Antibody Fv designs against MxaD

The target is the MxaD protein from Pseudomonadota: MRALALAAAVVAMASGAATAHGPTRQKLVESVEIDKPVEKVWAVIGNFDALSKWHPVIASSVADKGNDIGSTRHLVLKAPGDPSFDEVLDKYDAGAHSYKYEIPKVDPKVLPVNNYTSTLSVSDNGKGGSTVEWKGAFYRGYMLNDPPEDLNDENSVKAVRGVYRAGLDNLKKVVETAP

The starting Fv, numbered sequentially along each chain: VH: EVQLVQSGPELKKPGASVKVSCKASGYTDTDVVMNWVRQAPGQGLEWMGWIDPKTGKTTYADDFKGRFVFSLDTSVSTAYLQISSLKAEDTAVYYCERSPSDSNWGQGTLVTVSS VL: DIQVTQSPSSLSASVGDRVTITCITSTDVKKFLNWYQQKPGKVPKLLISGAEFRQPGVPSRFSGSGSGTDFTLTISSLQPEDVATYYCLQDESWQETFGQGTKVEIK

This is the structural model for those sequences.
Amino acid sequence: MRALALAAAVVAMASGAATAHGPTRQKLVESVEIDKPVEKVWAVIGNFDALSKWHPVIASSVADKGNDIGSTRHLVLKAPGDPSFDEVLDKYDAGAHSYKYEIPKVDPKVLPVNNYTSTLSVSDNGKGGSTVEWKGAFYRGYMLNDPPEDLNDENSVKAVRGVYRAGLDNLKKVVETAP
Amino acid sequence: EVQLVQSGPELKKPGASVKVSCKASGYTDTDVVMNWVRQAPGQGLEWMGWIDPKTGKTTYADDFKGRFVFSLDTSVSTAYLQISSLKAEDTAVYYCERSPSDSNWGQGTLVTVSS
Amino acid sequence: DIQVTQSPSSLSASVGDRVTITCITSTDVKKFLNWYQQKPGKVPKLLISGAEFRQPGVPSRFSGSGSGTDFTLTISSLQPEDVATYYCLQDESWQETFGQGTKVEIK
């Protein structure tokens, strides 16, 4: 009886210490294949302010300078309390069907990341359709050693992957069912 | 504790192929990417690229597009680097390194290409 | 491709000296710069990520600073066990780049 209780306590403390890591750069790539030409897909995703038109968890997306470098889009999420954050456009290439942006600041409870950058692009898949690729690079939401579980590397990756998958899966549906 | 164990040294002639293995042992998180890094004798580190064990998607540095191929066998938690049409300048130590959850390195695999 | 220029290529210093190693990137990499240590005959070891965040077990005499294009690794008081080659790595782009390395020796 007492040996099991002591073993459980020791395991809990050892597990906490054994999982401590400094922050490392998380790199995430998600993609979807869409059975439509690149130009049809780009017409949906290509404007920096268009995110709420195809991403199911974004209630609104408003950009102050359109597709100009330095444009800031204000995002409001479909979640209790209407959480929001800003994203800033760093690179825009309509010819390459690609743009790059960053999050200057976000509440870690809304999205558990630091120094987040991302690229969204679409390319010809060689089969008459398109590949949409959404790439993110970021640190976890807590930059010191021994992060809380909800702000650790694993849950940072899960949160961003969830955003990318929800968006890409719905984008496929939106584009493929459009006239 | 996660350990990366690489295959032993290889001696090859120009024009041959080589396949270096990198086995992850101990506790493994399938979300962790595998990087490949080259170090020629007396030279610095060169990032070669990475493979995503979740999707199999690869990214190659420009100098490593073509003859260098990353692959996985997830059933045995092993990543592979295959180099075809070996050249003398491919002589180097090749490392695997896990990212993003921790920063541990394989012990390195020396590939020597000599006529 | 983002180029990374590391300086100096080598240095010799006495025990207790302050050592400074610099990396300059060709474009803005924000805080996405890492520092690695490779002791002779050993595998590389990550020291600092995110320009300034020491990994667990890294002595406090190691510090990193900078953002954008200019980054510095400092060893406040060089010790004999710090004999190594030091590399920076930018990982802002999907094409990562190591600096050329700085070999640190004891006089």

All structures and binding changes here are computed predictions, not measurements.

Design 1. Light S49R with light F53L is worth a look, because it is predicted to impair binding severely. Framework position 49 keeps its hydrogen bond to the backbone of target Pro23. In CDR-L2, however, Phe53 lies against target Pro23, Met143 and Leu144, whereas leucine only grazes Met143. The pose shifts, and light Gly50 loses its hydrogen bond to target Tyr139. Lost aromatic packing or the bulk of arginine could be responsible. The starting design remains the incumbent.

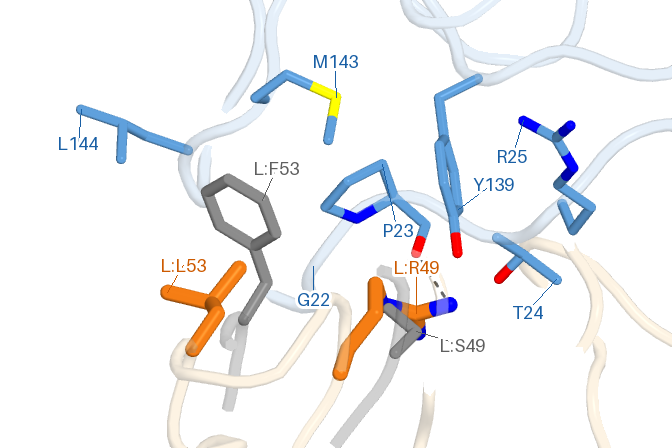
Light S49R and F53L near target Pro23, Tyr139, Met143 and Leu144, with old side chains gray, new ones orange and target residues blue. These views use one predicted model apiece and draw its polar contacts as dashes; the text counts only contacts that most of the models share.

Design 2. With heavy P100L and light E96D, predicted engagement of the target intensifies. In CDR-H3, position 100 gives up proline's contacts with target Thr24 and Gln26, and leucine just reaches helical Asp153 and Glu154. In CDR-L3, the shorter aspartate keeps the salt bridge to target Lys27. Heavy Asp31 and Asp52 gain hydrogen bonds to target Arg161 and Val29, so the benefit may lie in how the heavy chain settles. Both mutations enter the incumbent, their contributions unresolved.

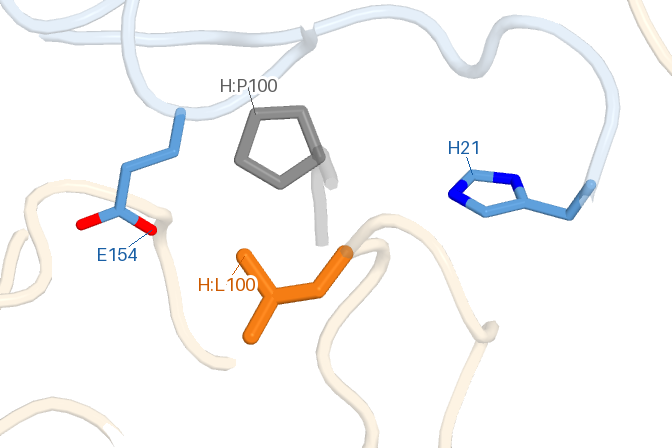
Heavy P100L with target His21 and Glu154, the old binder laid onto the new pose.

Design 3. The variant with heavy S101H and light D91Q probably binds about as well as the incumbent. In CDR-H3, Ser101 rests on target His21, while histidine only brushes Asn152. In CDR-L3, glutamine keeps the packing and backbone hydrogen bond to target Arg25 but loses the bond to Lys27. New packing on target Leu28 by heavy Trp50 and light Trp94 may offset the losses. Neither mutation is kept.

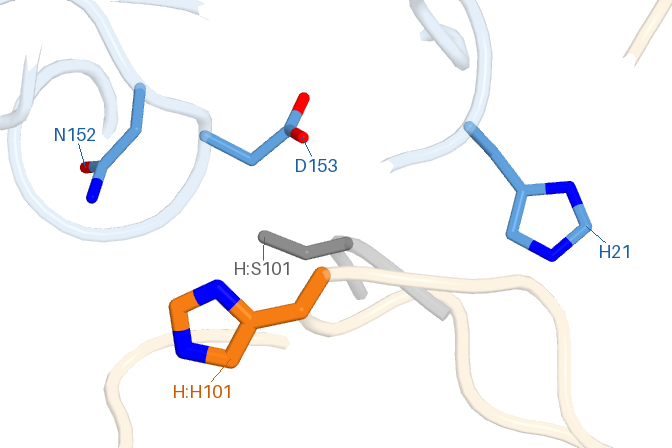
Heavy S101H with target His21, Asn152 and Asp153.

Design 4. For the light F32H variant, predicted binding persists essentially unchanged. This CDR-L1 ring still lies against target Arg25 and Tyr139, though it no longer reaches Asn115. A smaller, more polar ring seems able to supply the flat surface needed here. The incumbent keeps phenylalanine.

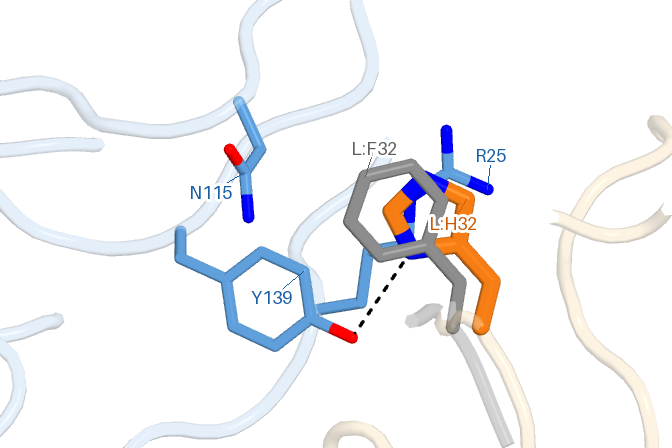
Light F32H with target Arg25, Asn115 and Tyr139.

Design 5. According to the prediction, heavy V33T makes the binder worse at holding the target. In CDR-H1, valine barely meets target Lys27 and threonine packs against it, while light Ser93 loses its hydrogen bond to target Lys100. These contacts do not clearly explain the decline; a hydroxyl may be costly to bury beside the aliphatic stem of lysine. Valine stays.

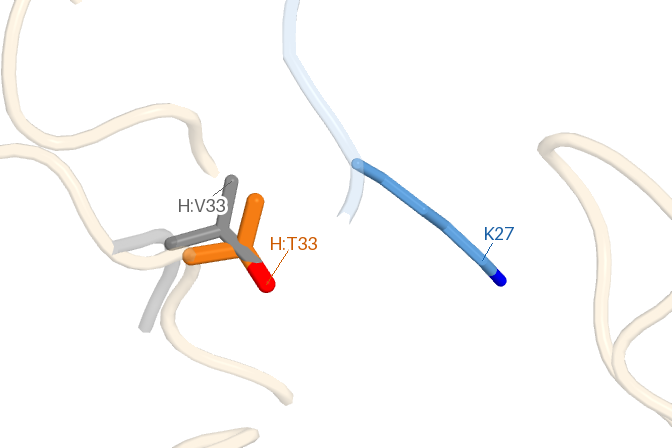
Heavy V33T with target Lys27.

Design 6. Heavy S101N is worth a look, because it improves predicted binding. Asparagine preserves serine's packing on target His21, and the residue now hydrogen bonds through its backbone to His21 and Asp153. These bonds apparently outweigh the loss of the one between heavy Ser99 and target Thr24. A compact polar residue may seat CDR-H3 between the target's loop and helix in a way the larger histidine of design 3 does not. The mutation joins the incumbent.

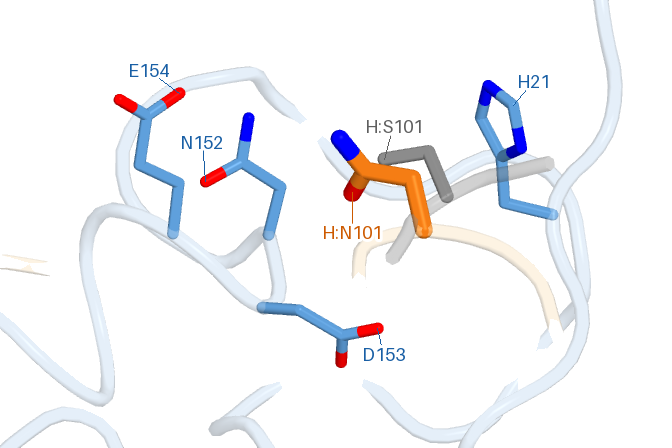
Heavy S101N with target His21, Asn152, Asp153 and Glu154.

Design 7. With heavy T55K, predicted engagement wanes sharply. In CDR-H2, threonine hydrogen bonds to the backbone of target Val29 and packs on Glu30. Lysine trades this for a salt bridge to Glu30, bringing its positive charge close to Arg165. Heavy Asp52 also loses its bond to target Val29 and its salt bridge to Arg161. The new ion pair seems poor compensation for a disrupted network, and threonine stays.

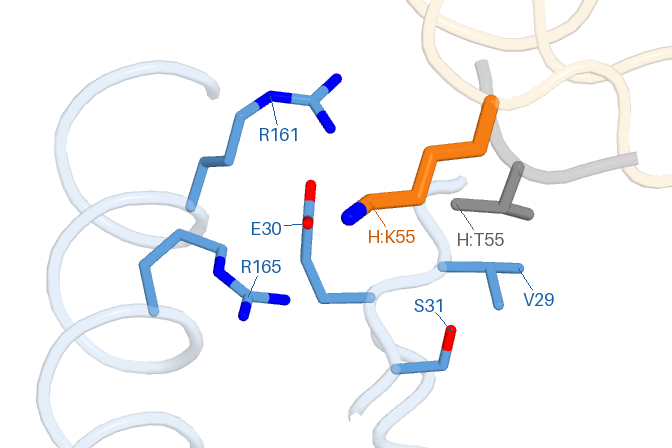
Heavy T55K with target Val29, Glu30, Arg161 and Arg165.

Design 8. The light P56G variant probably binds about as well as the incumbent. In CDR-L2, the proline ring contacts target Ala20, His21, Gly22 and Asn145. Glycine gives up that packing but forms a main-chain hydrogen bond with Ala20, and light Gln55 gains one to target Gly22. The exchange appears roughly even, and proline is retained.

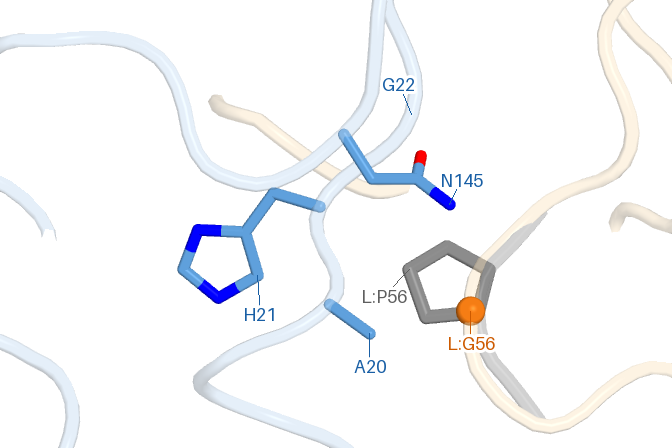
Light P56G with target Ala20, His21, Gly22 and Asn145.

Design 9. For the variant with heavy W50N and light W94N, predicted binding deteriorates greatly. Heavy Trp50, in CDR-H2, covers target Lys27 and Val29. Light Trp94, in CDR-L3, spreads over target Ser118, Thr119 and Lys135 through Ala137, and hydrogen bonds to Thr119. The asparagines make only glancing contact, presumably being too small to cover these strands. The cost cannot be divided between them, and both tryptophans stay.

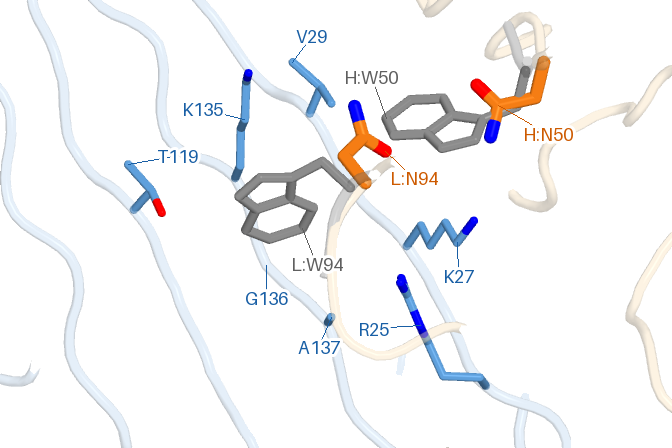
Light W94N and heavy W50N with target Lys27, Val29, Thr119 and Lys135 through Ala137.

Design 10. According to the prediction, heavy V32S with heavy K57I makes the binder better at holding the target. In CDR-H1, valine hardly reaches target Gln26, whereas serine packs on it and hydrogen bonds to it. Neighboring heavy Val33 gains a main-chain bond with target Lys27. In CDR-H2, isoleucine keeps the packing on target Val29 but forfeits the salt bridge to Glu133. A closer fit along the strand is a plausible cause, though either mutation could supply it. Both enter the incumbent.

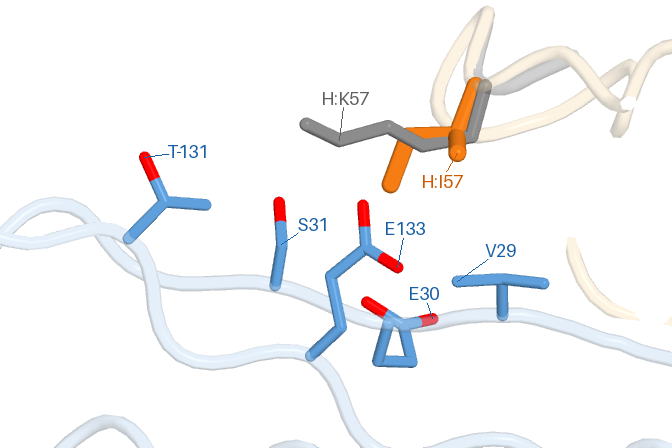
Heavy K57I with target Val29, Glu30 and Glu133.

Design 11. Heavy D29E with light K30R is worth a look, because it hardly moves predicted binding. In CDR-H1, position 29 loses its backbone hydrogen bond to target Arg161 and has no lasting contact. In CDR-L1, arginine preserves the salt bridge to target Glu102 and adds a hydrogen bond to Thr117, but approaches the like charge of Arg25. Gains and losses may cancel, and neither mutation is kept.

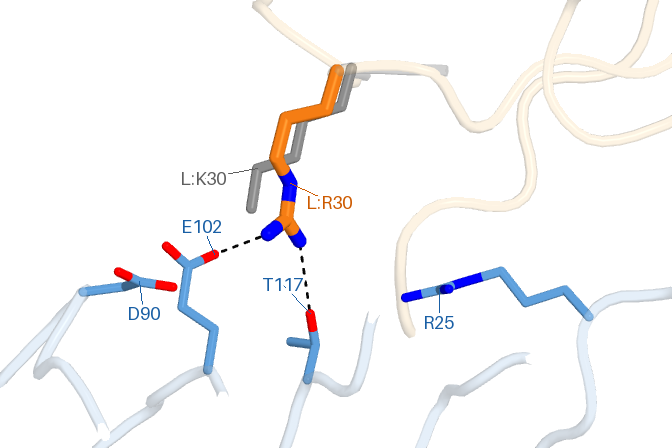
Light K30R with target Arg25, Glu102 and Thr117.

Design 12. With heavy D102G and light F53Y, predicted engagement persists about unchanged. In CDR-H3, glycine loses aspartate's hydrogen bonds to target His21 and Gly22, but heavy Asn101 and light Gln55 pick up bonds to those same residues, perhaps compensating. Tyrosine packs on target Pro23 and Met143 as phenylalanine does, consistent with a preference for a ring here. The incumbent stands.

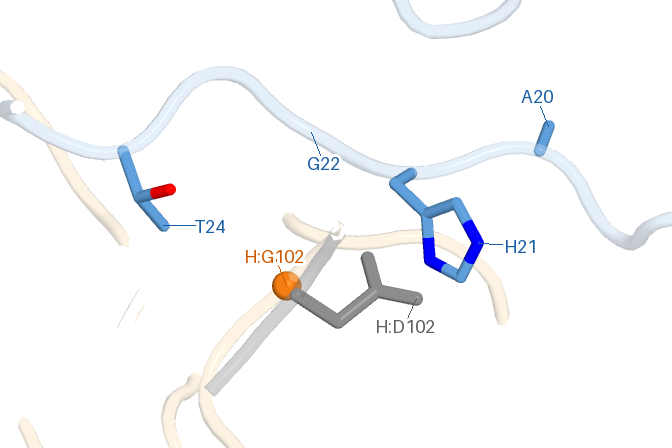
Heavy D102G with target Ala20, His21, Gly22 and Thr24.

Design 13. The variant with heavy S99L and light R54K probably binds about as well as the incumbent. Heavy position 99, in CDR-H3, keeps its packing on target Thr24 and its bonds to Thr24 and Gln26. Light position 54, in CDR-L2, keeps its bond to target Asn145. These hydrogen bonds use the binder's backbone, which likely explains the tolerance. Neither mutation is adopted.

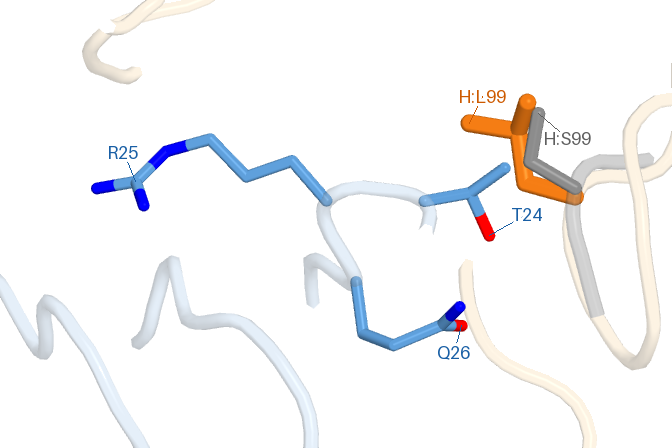
Heavy S99L with target Thr24, Arg25 and Gln26.

Design 14. For the variant with light N34P and light S93T, binding probably deteriorates. In CDR-L1, proline loses asparagine's faint contact with target Tyr139. In CDR-L3, threonine keeps the backbone bond to target Lys27 but loses serine's bond to Lys100. Light Phe53 and Asp91 also let go of target Pro23 and Lys27, respectively. Proline, which lacks a backbone NH, may distort the light chain, but its effect is not isolated. Both mutations are dropped.

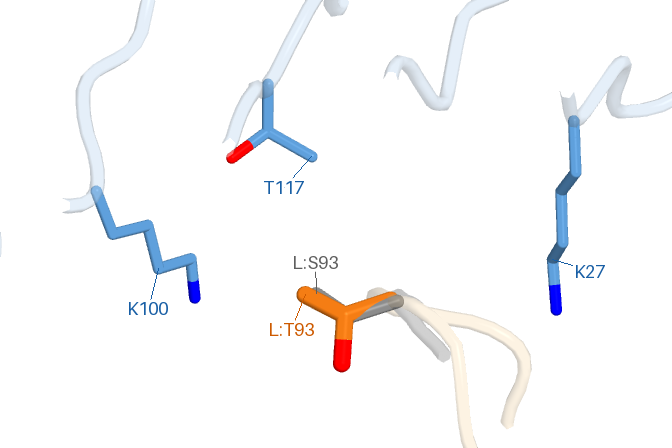
Light S93T with target Lys27, Lys100 and Thr117.

Design 15. According to the prediction, heavy S32Y with heavy D102Y makes the binder much worse at holding the target. Tyr32 reaches target Asp153, Glu154 and Val157 but loses serine's hydrogen bond to Gln26. Heavy Thr30 leaves the target helix, and heavy Val33 loses its main-chain bond with target Lys27. Heavy Tyr102 only grazes target His21. Since glycine at 102 is tolerated in design 12, bulk at one or both sites is a likelier cause than the missing aspartate. Neither mutation is kept.

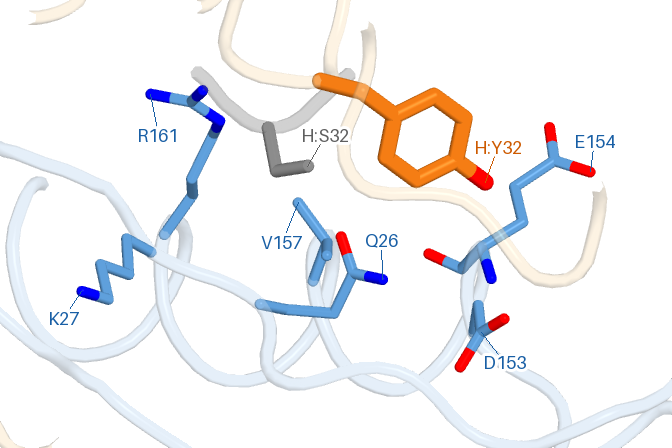
Heavy S32Y with target Gln26, Lys27, Asp153, Glu154 and Val157.

The best overall is design 10, carrying heavy V32S, K57I, P100L and S101N with light E96D. It is predicted to bind far better than the start, with a confidently modelled interface: VH: EVQLVQSGPELKKPGASVKVSCKASGYTDTDSVMNWVRQAPGQGLEWMGWIDPKTGITTYADDFKGRFVFSLDTSVSTAYLQISSLKAEDTAVYYCERSLNDSNWGQGTLVTVSS VL: DIQVTQSPSSLSASVGDRVTITCITSTDVKKFLNWYQQKPGKVPKLLISGAEFRQPGVPSRFSGSGSGTDFTLTISSLQPEDVATYYCLQDESWQDTFGQGTKVEIK

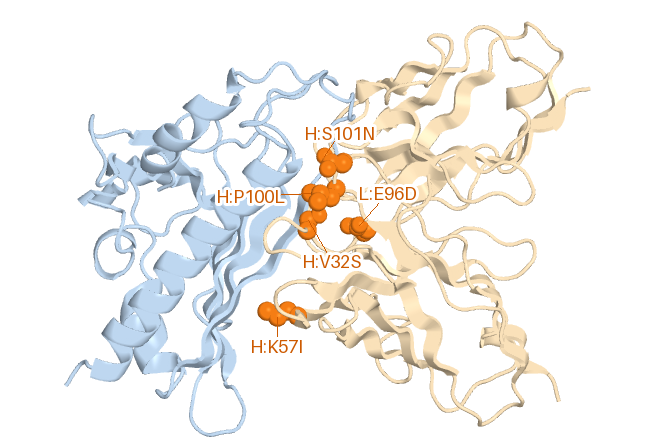
The whole final complex, with the target pale blue, the binder pale orange and side chains that differ from the start as orange spheres.

The predictions favor a binder that follows the target from His21 to Glu30 with hydrogen bonds, many involving backbone, and covers the neighboring surface with aromatic rings. Along the strand they favor small polar residues at heavy 32 and 55, valine at heavy 33, and the tryptophan pair at heavy 50 and light 94. Rings suit light 32, against target Arg25 and Tyr139, and light 53, against target Pro23 and Met143. Asparagine at heavy 101 links target His21 to the helix at Asp153. The favored design also pairs heavy Asp52 with target Arg161, light Asp96 with target Lys27 and light Lys30 with target Glu102, while the salt bridge to target Glu133 appears dispensable.

Heavy 99 and light 54 and 56 tolerate the substitutions tried. The predictions disfavor lysine at heavy 55, near target Arg165, and threonine at heavy 33. They also disfavor several changes seen only in pairs: shrinking both tryptophans, tyrosines at heavy 32 and 102, light Arg49 with Leu53, and light Pro34 with Thr93. Added contacts seem to count for little when they displace the backbone hydrogen bonds along the target strand.